# Tuning a minibinder against a Bacillaceae cytochrome C biogenesis protein

The target, a cytochrome C biogenesis protein (possibly one domain of it): MEFEFVKVEVLLPEEYIVELRNQLNDIGVLTVGDYDNVVSYSVVKGYWRPLEEANPFNGSKGEISFGTECKMEFKCLMSNIAEVKGLIKRVHPYEEPVINVLPMLS

The starting 66-residue minibinder: GLTTEVPKAKNPGWGDLEGFIAALRRALRELDEEDEASFSPAERRRARQIRRQLEFQLAVAERQAQ

The predicted pose of the binder on its target:
């Protein structure tokens, strides 16, 4: 069974949220009923450890980092996923942004 | 045609902010030096998108460096 809608979650710096919202809305993907620009975000804390080119003899390449980012989330049509991902990657400051796409039952 | 691309950061913590700013400034200079007469309509639209993104990212990064 195919899903009609998905939830998209993106981790990004807070300074990028309004610009990403505006660009997503410009392509018509943030409309829910009689409202557009429909997104929400939360401040999240997280850990990560950068990895470098493999060198298994040396063990770890870095230390665990801790930081704060925002999780921006919104609902869109599944048919829009490819366009939405491409737009997020163009706006996002990171080379490999965290973008999660979750099917919605309803 | 259009060859300029938007630089991206590899590290969520902005590990080399000055280097990132320098890369953004270099990309703007490269874009300004491109031969716009050689652009197709699609390339001209893409060039405007690139400039918007470079200017936006540079403004954010420069504010963080203050």
């Amino acid at each position: 069974m195919e899903f009609e809608f998905v939830k998209v979650e993106v981790l990004l710096p807070e300074e990028y949220i309004v610009e990403l919202r505006n660009q997503l809305n410009d392509i018509g993907v943030l409309t829910v009923g009689d409202y557009d620009n429909v997104v929400s975000y939360s401040v999240v804390k997280g850990y990560w450890r950068p990895l470098e080119e493999a060198n298994p003899f040396n063990g770890s390449k870095g230390e665990i980092s801790f930081g704060t980012e925002c999780k921006m989330e919104f609902k869109c049509l599944m048919s829009n996923i490819a366009e939405v991902k491409g737009l997020i990657k163009r706006v996002h400051p990171y080379e490999e942004p965290v973008i999660n796409v979750l099917p919605m039952l309803s | 045609g259009l060859t300029t691309e938007v630089p991206k950061a590899k590290n969520p913590g902005w590990g080399d902010l000055e280097g990132f700013i320098a890369a953004l400034r270099r990309a703007l200079r490269e874009l300004d030096e491109e031969d716009e007469a050689s652009f197709s309509p699609a390339e001209r639209r893409r060039a405007r998108q690139i400039r918007r993104q470079l200017e936006f990212q540079l403004a954010v990064a420069e504010r963080q460096a203050q």

The site has two parts. A binder loop, from Lys8 to Pro12, runs along the target's Lys89 to Glu95 stretch and reaches target Trp48. The binder's second helix lies against a helical surface formed by target Glu15, Tyr16, Glu19, Gln23 and Val91.

All structures and effects on binding described here come from structure prediction, not from laboratory measurement. Each mutant is built on the best design so far, called the template, and compared with it. Mutations are always in the binder.

## The loop lysine and the middle of helix 2

The first mutant combines Lys8 to Met in the loop with Gln53 to Arg in helix 2, and it ranks lower. In the template, Lys8 hydrogen-bonds to the backbone of target Lys89, Arg90 and His92 and lies against Tyr94 and Glu95, while binder Gln53 rests on target Val91. Methionine cannot donate those bonds, and arginine may bring unwelcome charge toward target Arg90. The mutant has no reliable placement, however, and neither mutation can be singled out.

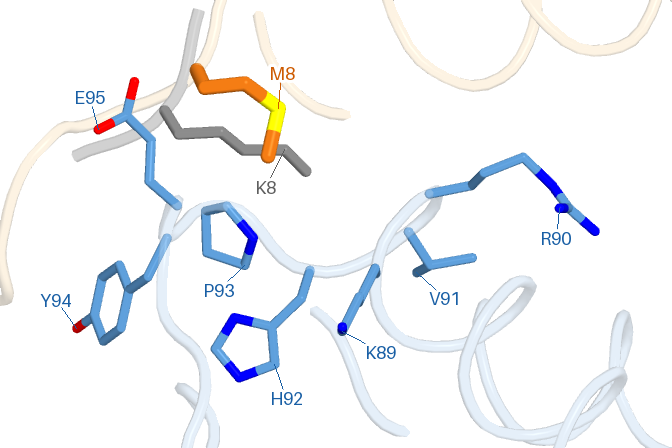
Lys8 to Met, with the old side chain gray, the new one orange and target residues Lys89 to Glu95 blue. Throughout, dashed lines are the polar contacts of just the one model drawn; only those that persist from model to model count as bonds in the text.

Changing Phe56 to Met in helix 2 has a negative predicted effect. The phenylalanine ring sits against target Tyr16 and Glu19, and without it the binder's position is uncertain. Methionine is also hydrophobic, so the ring's flat, rigid shape may matter here.

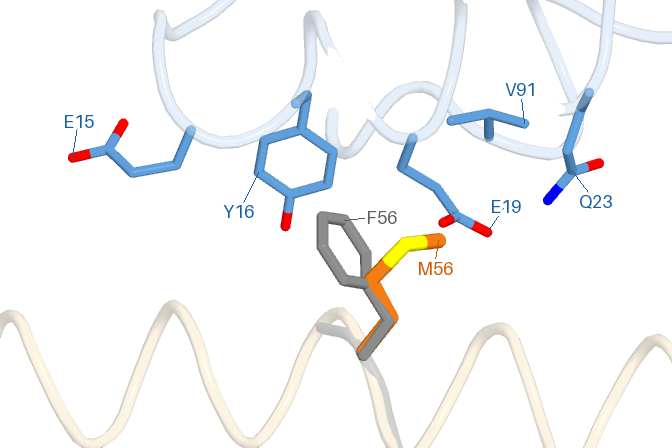
Phe56 to Met, overlaid on the template's pose, near target Tyr16 and Glu19.

With Lys8 to Glu and Gln57 to His together, computed binding goes down sharply. Glutamate puts negative charge where lysine donates to the target's backbone oxygens, and histidine replaces a helix 2 residue that hydrogen-bonds to and leans on target Tyr16. Either could hurt, and the prediction gives no trustworthy complex to inspect.

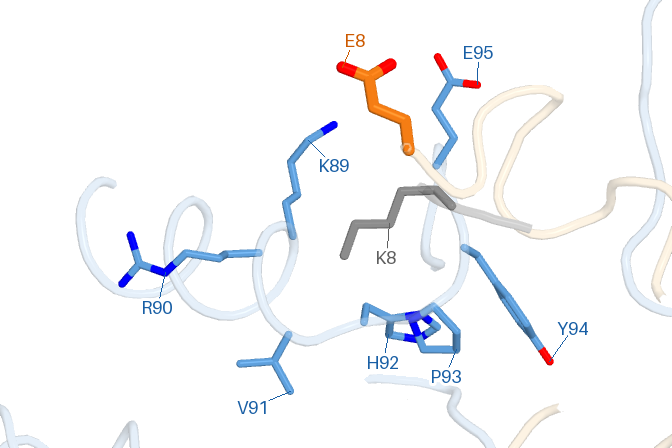
Lys8 to Glu beside target residues Lys89 to Glu95.

Next is Gln57 to Asn alone, and the modelled interface improves greatly. Asparagine offers the same amide on a chain one carbon shorter. It keeps the hydrogen bond to target Tyr16, although glutamine's packing against that residue is absent in this model. A shorter, less flexible side chain may make the bond more cheaply, but the contacts alone don't explain so large a gain. The Asn57 mutant becomes the template.

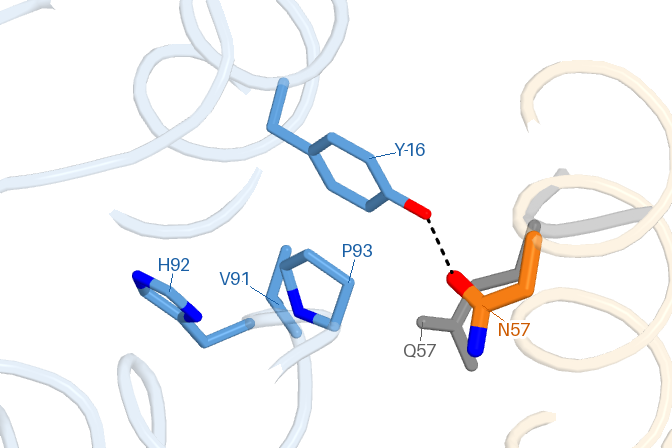
Gln57 to Asn with target Tyr16, Val91, His92 and Pro93.

## Along target Pro93 and around Glu19

In the loop, Ala9 to Leu has a positive predicted effect. Both residues pair their backbone with that of target Pro93 and Glu95, and both touch Tyr94, but leucine also reaches the Pro93 ring. Covering more nonpolar surface probably helps, even though binder Trp14 loses contact with target Tyr16 and Pro93. Leu9 is carried forward.

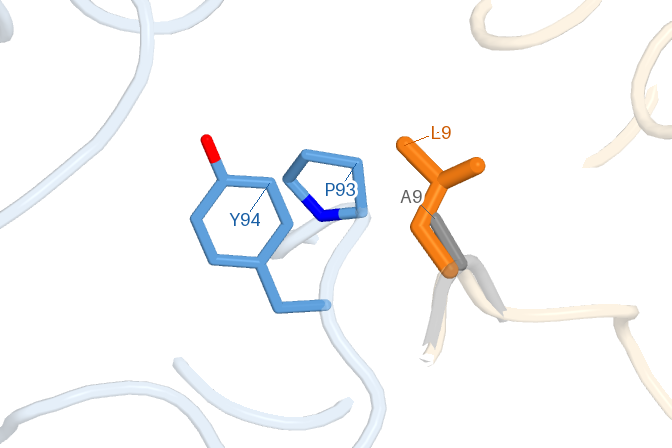
Ala9 to Leu next to target Pro93 and Tyr94.

Mutating Arg52 to Ala in helix 2 leaves computed binding essentially unchanged. Arginine forms a salt bridge with target Glu19 and lies against Gln23, whereas alanine has no lasting contact. The bridge may be worth little, as often happens when water competes for surface charges. The template keeps Arg52.

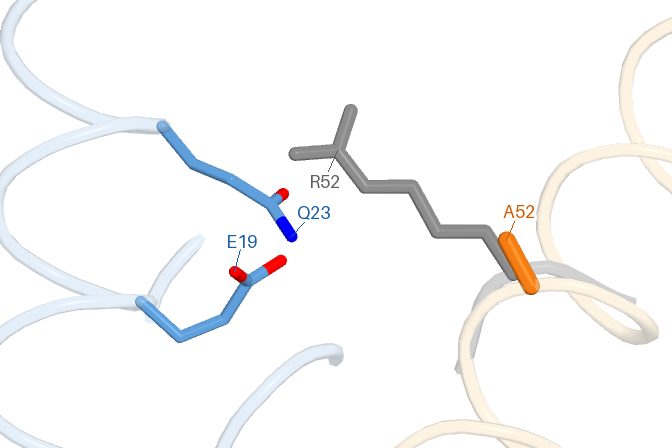
Arg52 to Ala opposite target Glu19 and Gln23.

The Lys8 to Ser mutant ranks far lower. Serine retains only a contact with target Glu95, giving up the hydrogen bonds to the Lys89, Arg90 and His92 backbone and the packing on Pro93 and Tyr94. This time the effect belongs to position 8 alone. Lysine seems to suit the site because its long chain crosses the target loop and delivers a positive charge to the carbonyls exposed at the end of a helix.

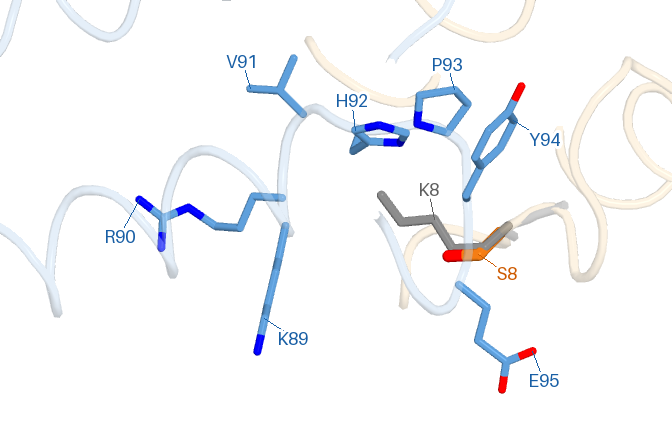
Lys8 to Ser with the target's Lys89 to Glu95 segment.

When Phe56 goes to Asp, the modelled interface deteriorates severely. The ring's packing on target Tyr16 and Glu19 gives way to a carboxylate close to Glu19, which probably adds repulsion to the loss of buried surface. Nearby, binder Gln53 lets go of target Val91, and binder Arg52 no longer touches target Gln23.

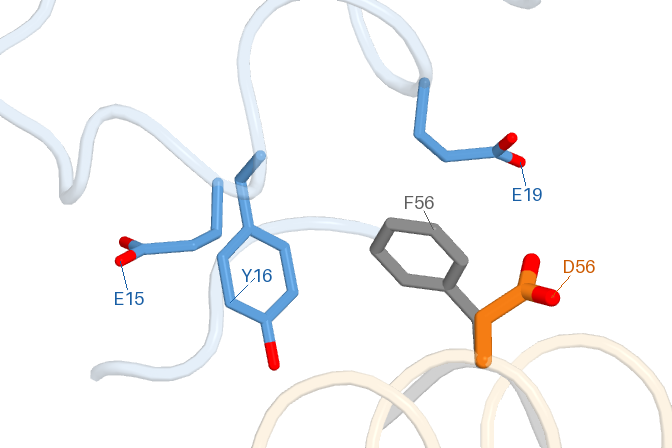
Phe56 to Asp facing target Glu15, Tyr16 and Glu19.

## The loop proline and helix 1

Computed binding goes down with Pro12 to Asn. Proline nestles against target Trp48 and Tyr94, while asparagine only grazes target Trp48 and Asn58. The backbone of binder Gly13 also loses its hydrogen bond to target Tyr94. Proline stacks well on aromatic rings and restricts the backbone, so it may supply both contact and loop shape.

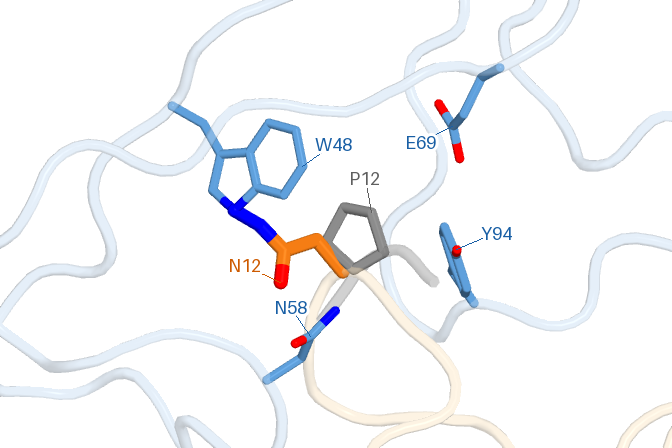
Pro12 to Asn among target Trp48, Asn58, Glu69 and Tyr94.

For Glu18 to Ala in helix 1, the predicted effect is neutral. Neither side chain makes a persistent contact with the target, which fits the lack of change. Glu18 stays in the template.

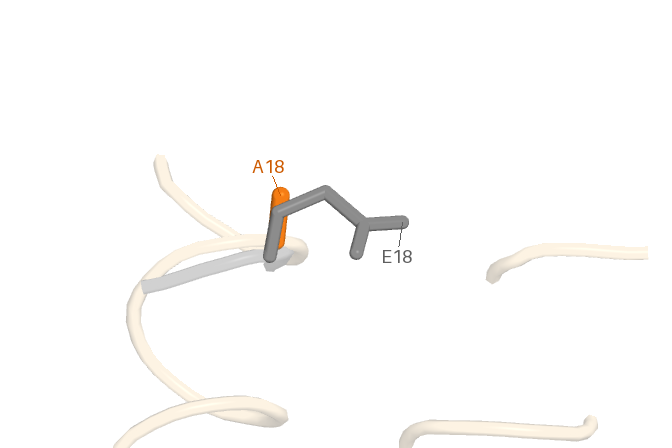
Glu18 to Ala, with no target residue near enough to draw.

## Helix 2 against target Glu19 and Val91

Phe56 to Ser has a strongly negative predicted effect. Serine hydrogen-bonds to target Glu19, as binder Gln53 now does, but the ring's packing is gone. Binder Arg52 also loses target Glu19 and Gln23, and binder Gln53 loses its bond to the target Val91 backbone. New polar bonds apparently cannot replace a large nonpolar face, which would also explain why methionine fares less badly, albeit on an earlier template.

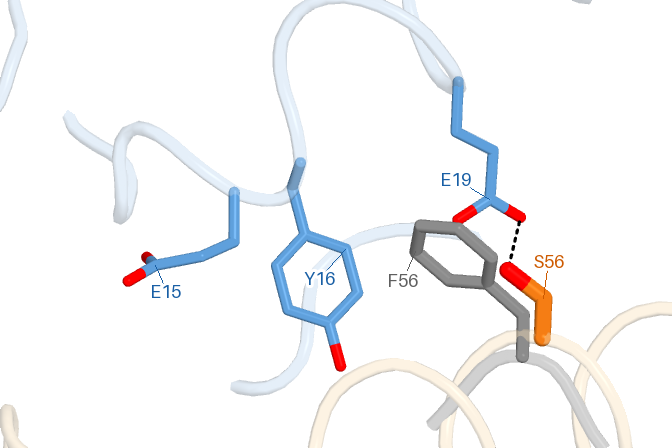
Phe56 to Ser beside target Glu15, Tyr16 and Glu19.

With Gln53 to Tyr, the design ranks lower. In this template, glutamine touches target Arg90 and Val91 and hydrogen-bonds to the Val91 backbone. Tyrosine keeps only the packing on Val91. Binder Gln49 picks up a contact with target Arg90, but binder Lys8 loses its bond to that residue's backbone. The bulky ring seems to forfeit the amide's bond while disturbing the lysine's site.

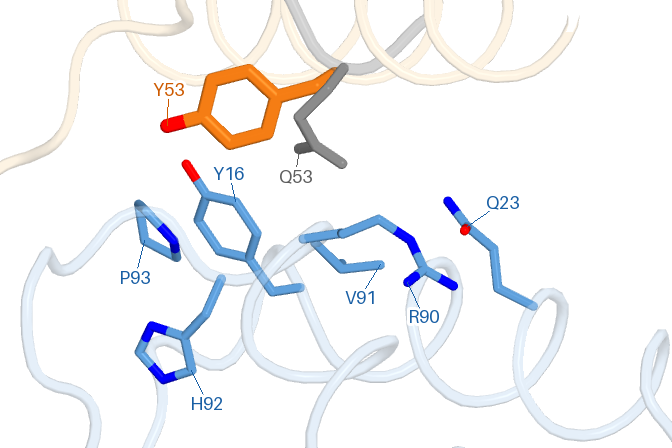
Gln53 to Tyr near target Tyr16, Gln23 and Arg90 to Pro93.

## The Glu15 side of the target site and the binder loop

Pairing Leu9 to Met with Gln64 to Arg makes computed binding go up. Methionine preserves leucine's backbone bonds and its packing on target Pro93 and Tyr94. Near the end of helix 2, arginine turns a hydrogen bond with target Glu15 into a salt bridge. Elsewhere, binder Trp14 regains target Tyr16, and binder Gly13 loses its bond to target Tyr94. The charge pair is a plausible contributor, but the two mutations are not separated. Both enter the template.

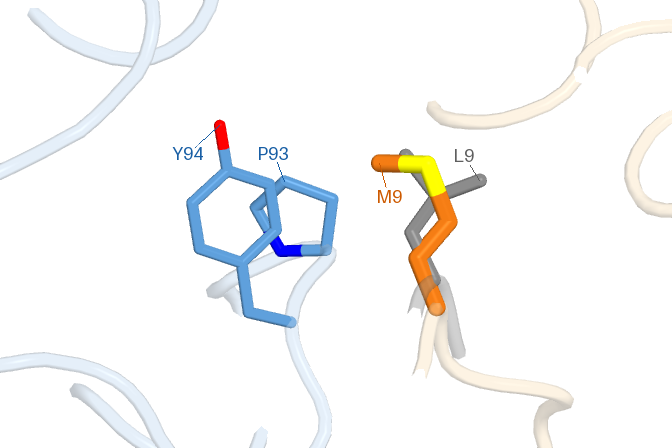
Leu9 to Met against target Pro93 and Tyr94.

On that template, Arg64 to Asn causes the modelled interface to deteriorate. The salt bridge with target Glu15 becomes a plain hydrogen bond, suggesting that charge or reach is useful here. Other contacts shift too: binder Met9 comes off target Pro93 and Tyr94 with its side chain, binder Gly13 recovers its bond to target Tyr94, and binder Arg46 moves away from the like charge of target Arg90. The drop may therefore involve more than the bridge.

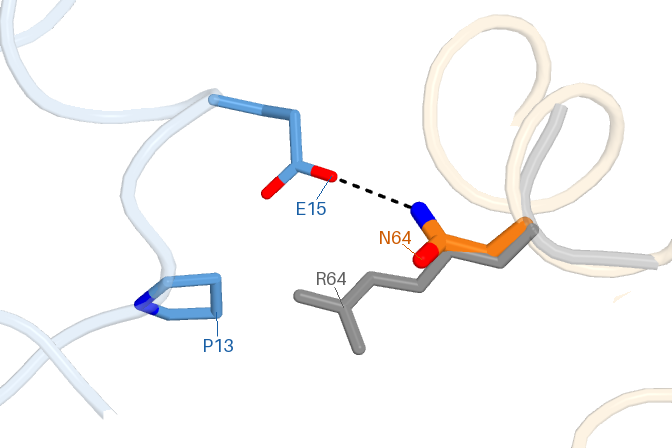
Arg64 to Asn with target Pro13 and Glu15.

One helical turn back, Val60 to Leu ranks far lower. Both residues lie against target Glu15 and Tyr16, so the contacts don't account for the result. One possibility is that the helices sit too close to accept an extra carbon comfortably.

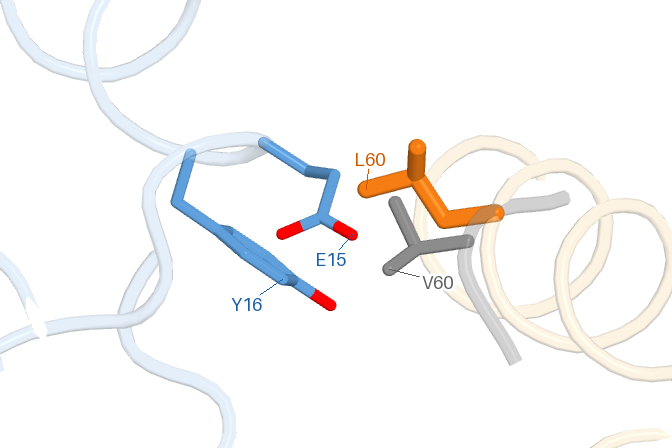
Val60 to Leu next to target Glu15 and Tyr16.

Combining Lys8 to Tyr with Arg64 to Asp has a large negative predicted effect. No dependable binding position emerges. Tyrosine lacks the charged tip that lysine offers to the target backbone, and aspartate would face target Glu15 with a like charge in place of a salt bridge. Both positions suffer in single mutants, but their shares here are unknown.

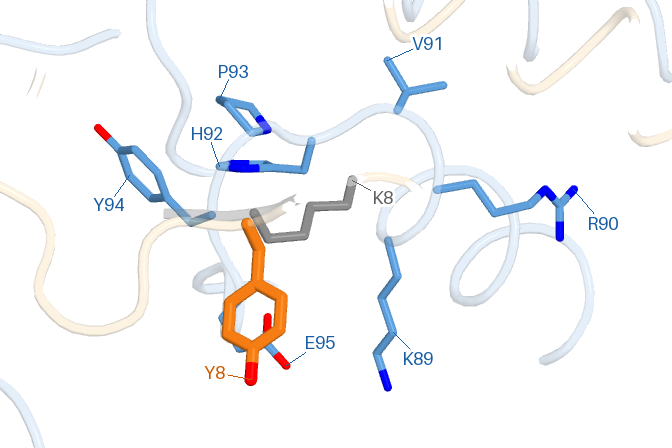
Lys8 to Tyr, superimposed on the template's pose, with target Lys89 to Glu95.

After Met9 to Asn, computed binding goes down steeply. The backbone bonds to target Pro93 and Glu95 survive, but side-chain packing on Pro93 and Tyr94 disappears, and binder Arg52 leaves target Gln23. Gaining a bond from binder Gly13 to target Tyr94 and a contact from binder Trp14 to target Pro93 does not compensate. Together with leucine's advantage over alanine, this suggests that position 9 needs nonpolar bulk.

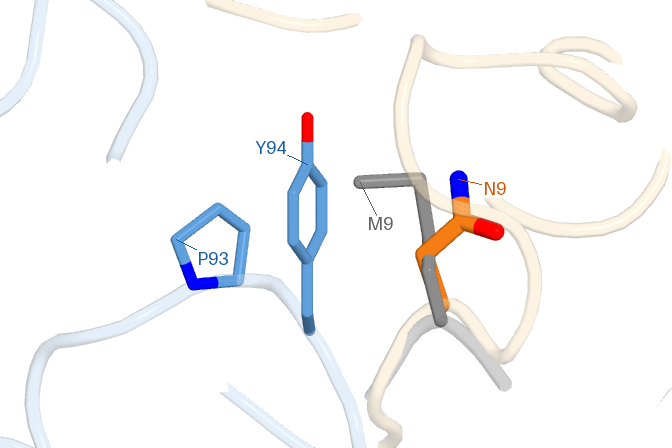
Met9 to Asn beside target Pro93 and Tyr94.

With Val60 to His, the modelled interface deteriorates greatly. Histidine still touches target Glu15 but no longer Tyr16. Binder Arg52 loses target Glu19 and Gln23, and binder Met9 stops packing on target Pro93, while binder Asn11 and Gly13 gain contacts with target Pro50 and Tyr94, respectively. Such scattered changes suggest that the larger residue shifts the binder, consistent with limited room at position 60.

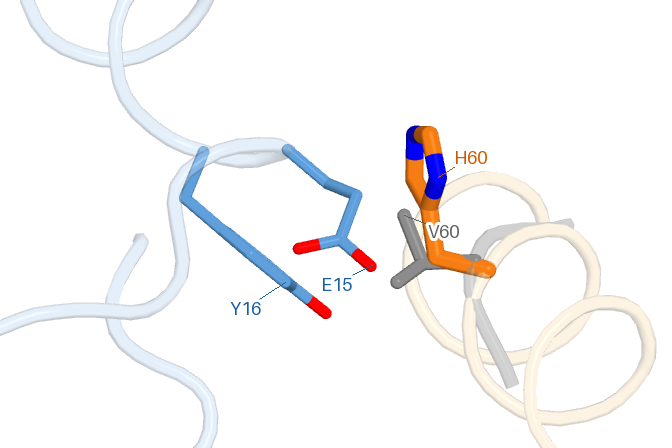
Val60 to His facing target Glu15 and Tyr16.

## The whole interface

The best design of the series: GLTTEVPKMKNPGWGDLEGFIAALRRALRELDEEDEASFSPAERRRARQIRRQLEFNLAVAERRAQ

It differs from the start by Ala9 to Met, Gln57 to Asn and Gln64 to Arg. It ranks far higher than the start, and its interface is predicted with confidence.

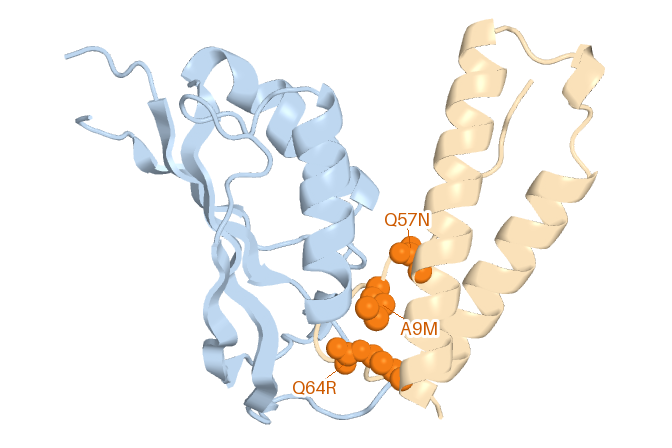
The whole final complex, with the target pale blue, the binder pale orange and the side chains that differ from the start as orange spheres.

In the binder loop, the predictions favor lysine at position 8 to bond with the target backbone around Lys89 to His92. They also favor a sizeable nonpolar residue, methionine or leucine, at position 9 over target Pro93 and Tyr94, and proline at position 12 against target Trp48 and Tyr94.

On helix 2, they favor phenylalanine at 56, the short amide of asparagine at 57 and compact valine at 60, all gathered around target Tyr16. Glutamine at 53 suits the target Val91 backbone, and arginine at 64 is preferred to asparagine opposite target Glu15. Binder Arg52 and Glu18 each accept alanine with little computed change.

The changes to avoid, by these predictions, are replacing binder Lys8 or Pro12, putting small polar residues at 9 or 56, and adding bulk at 53 or especially 60.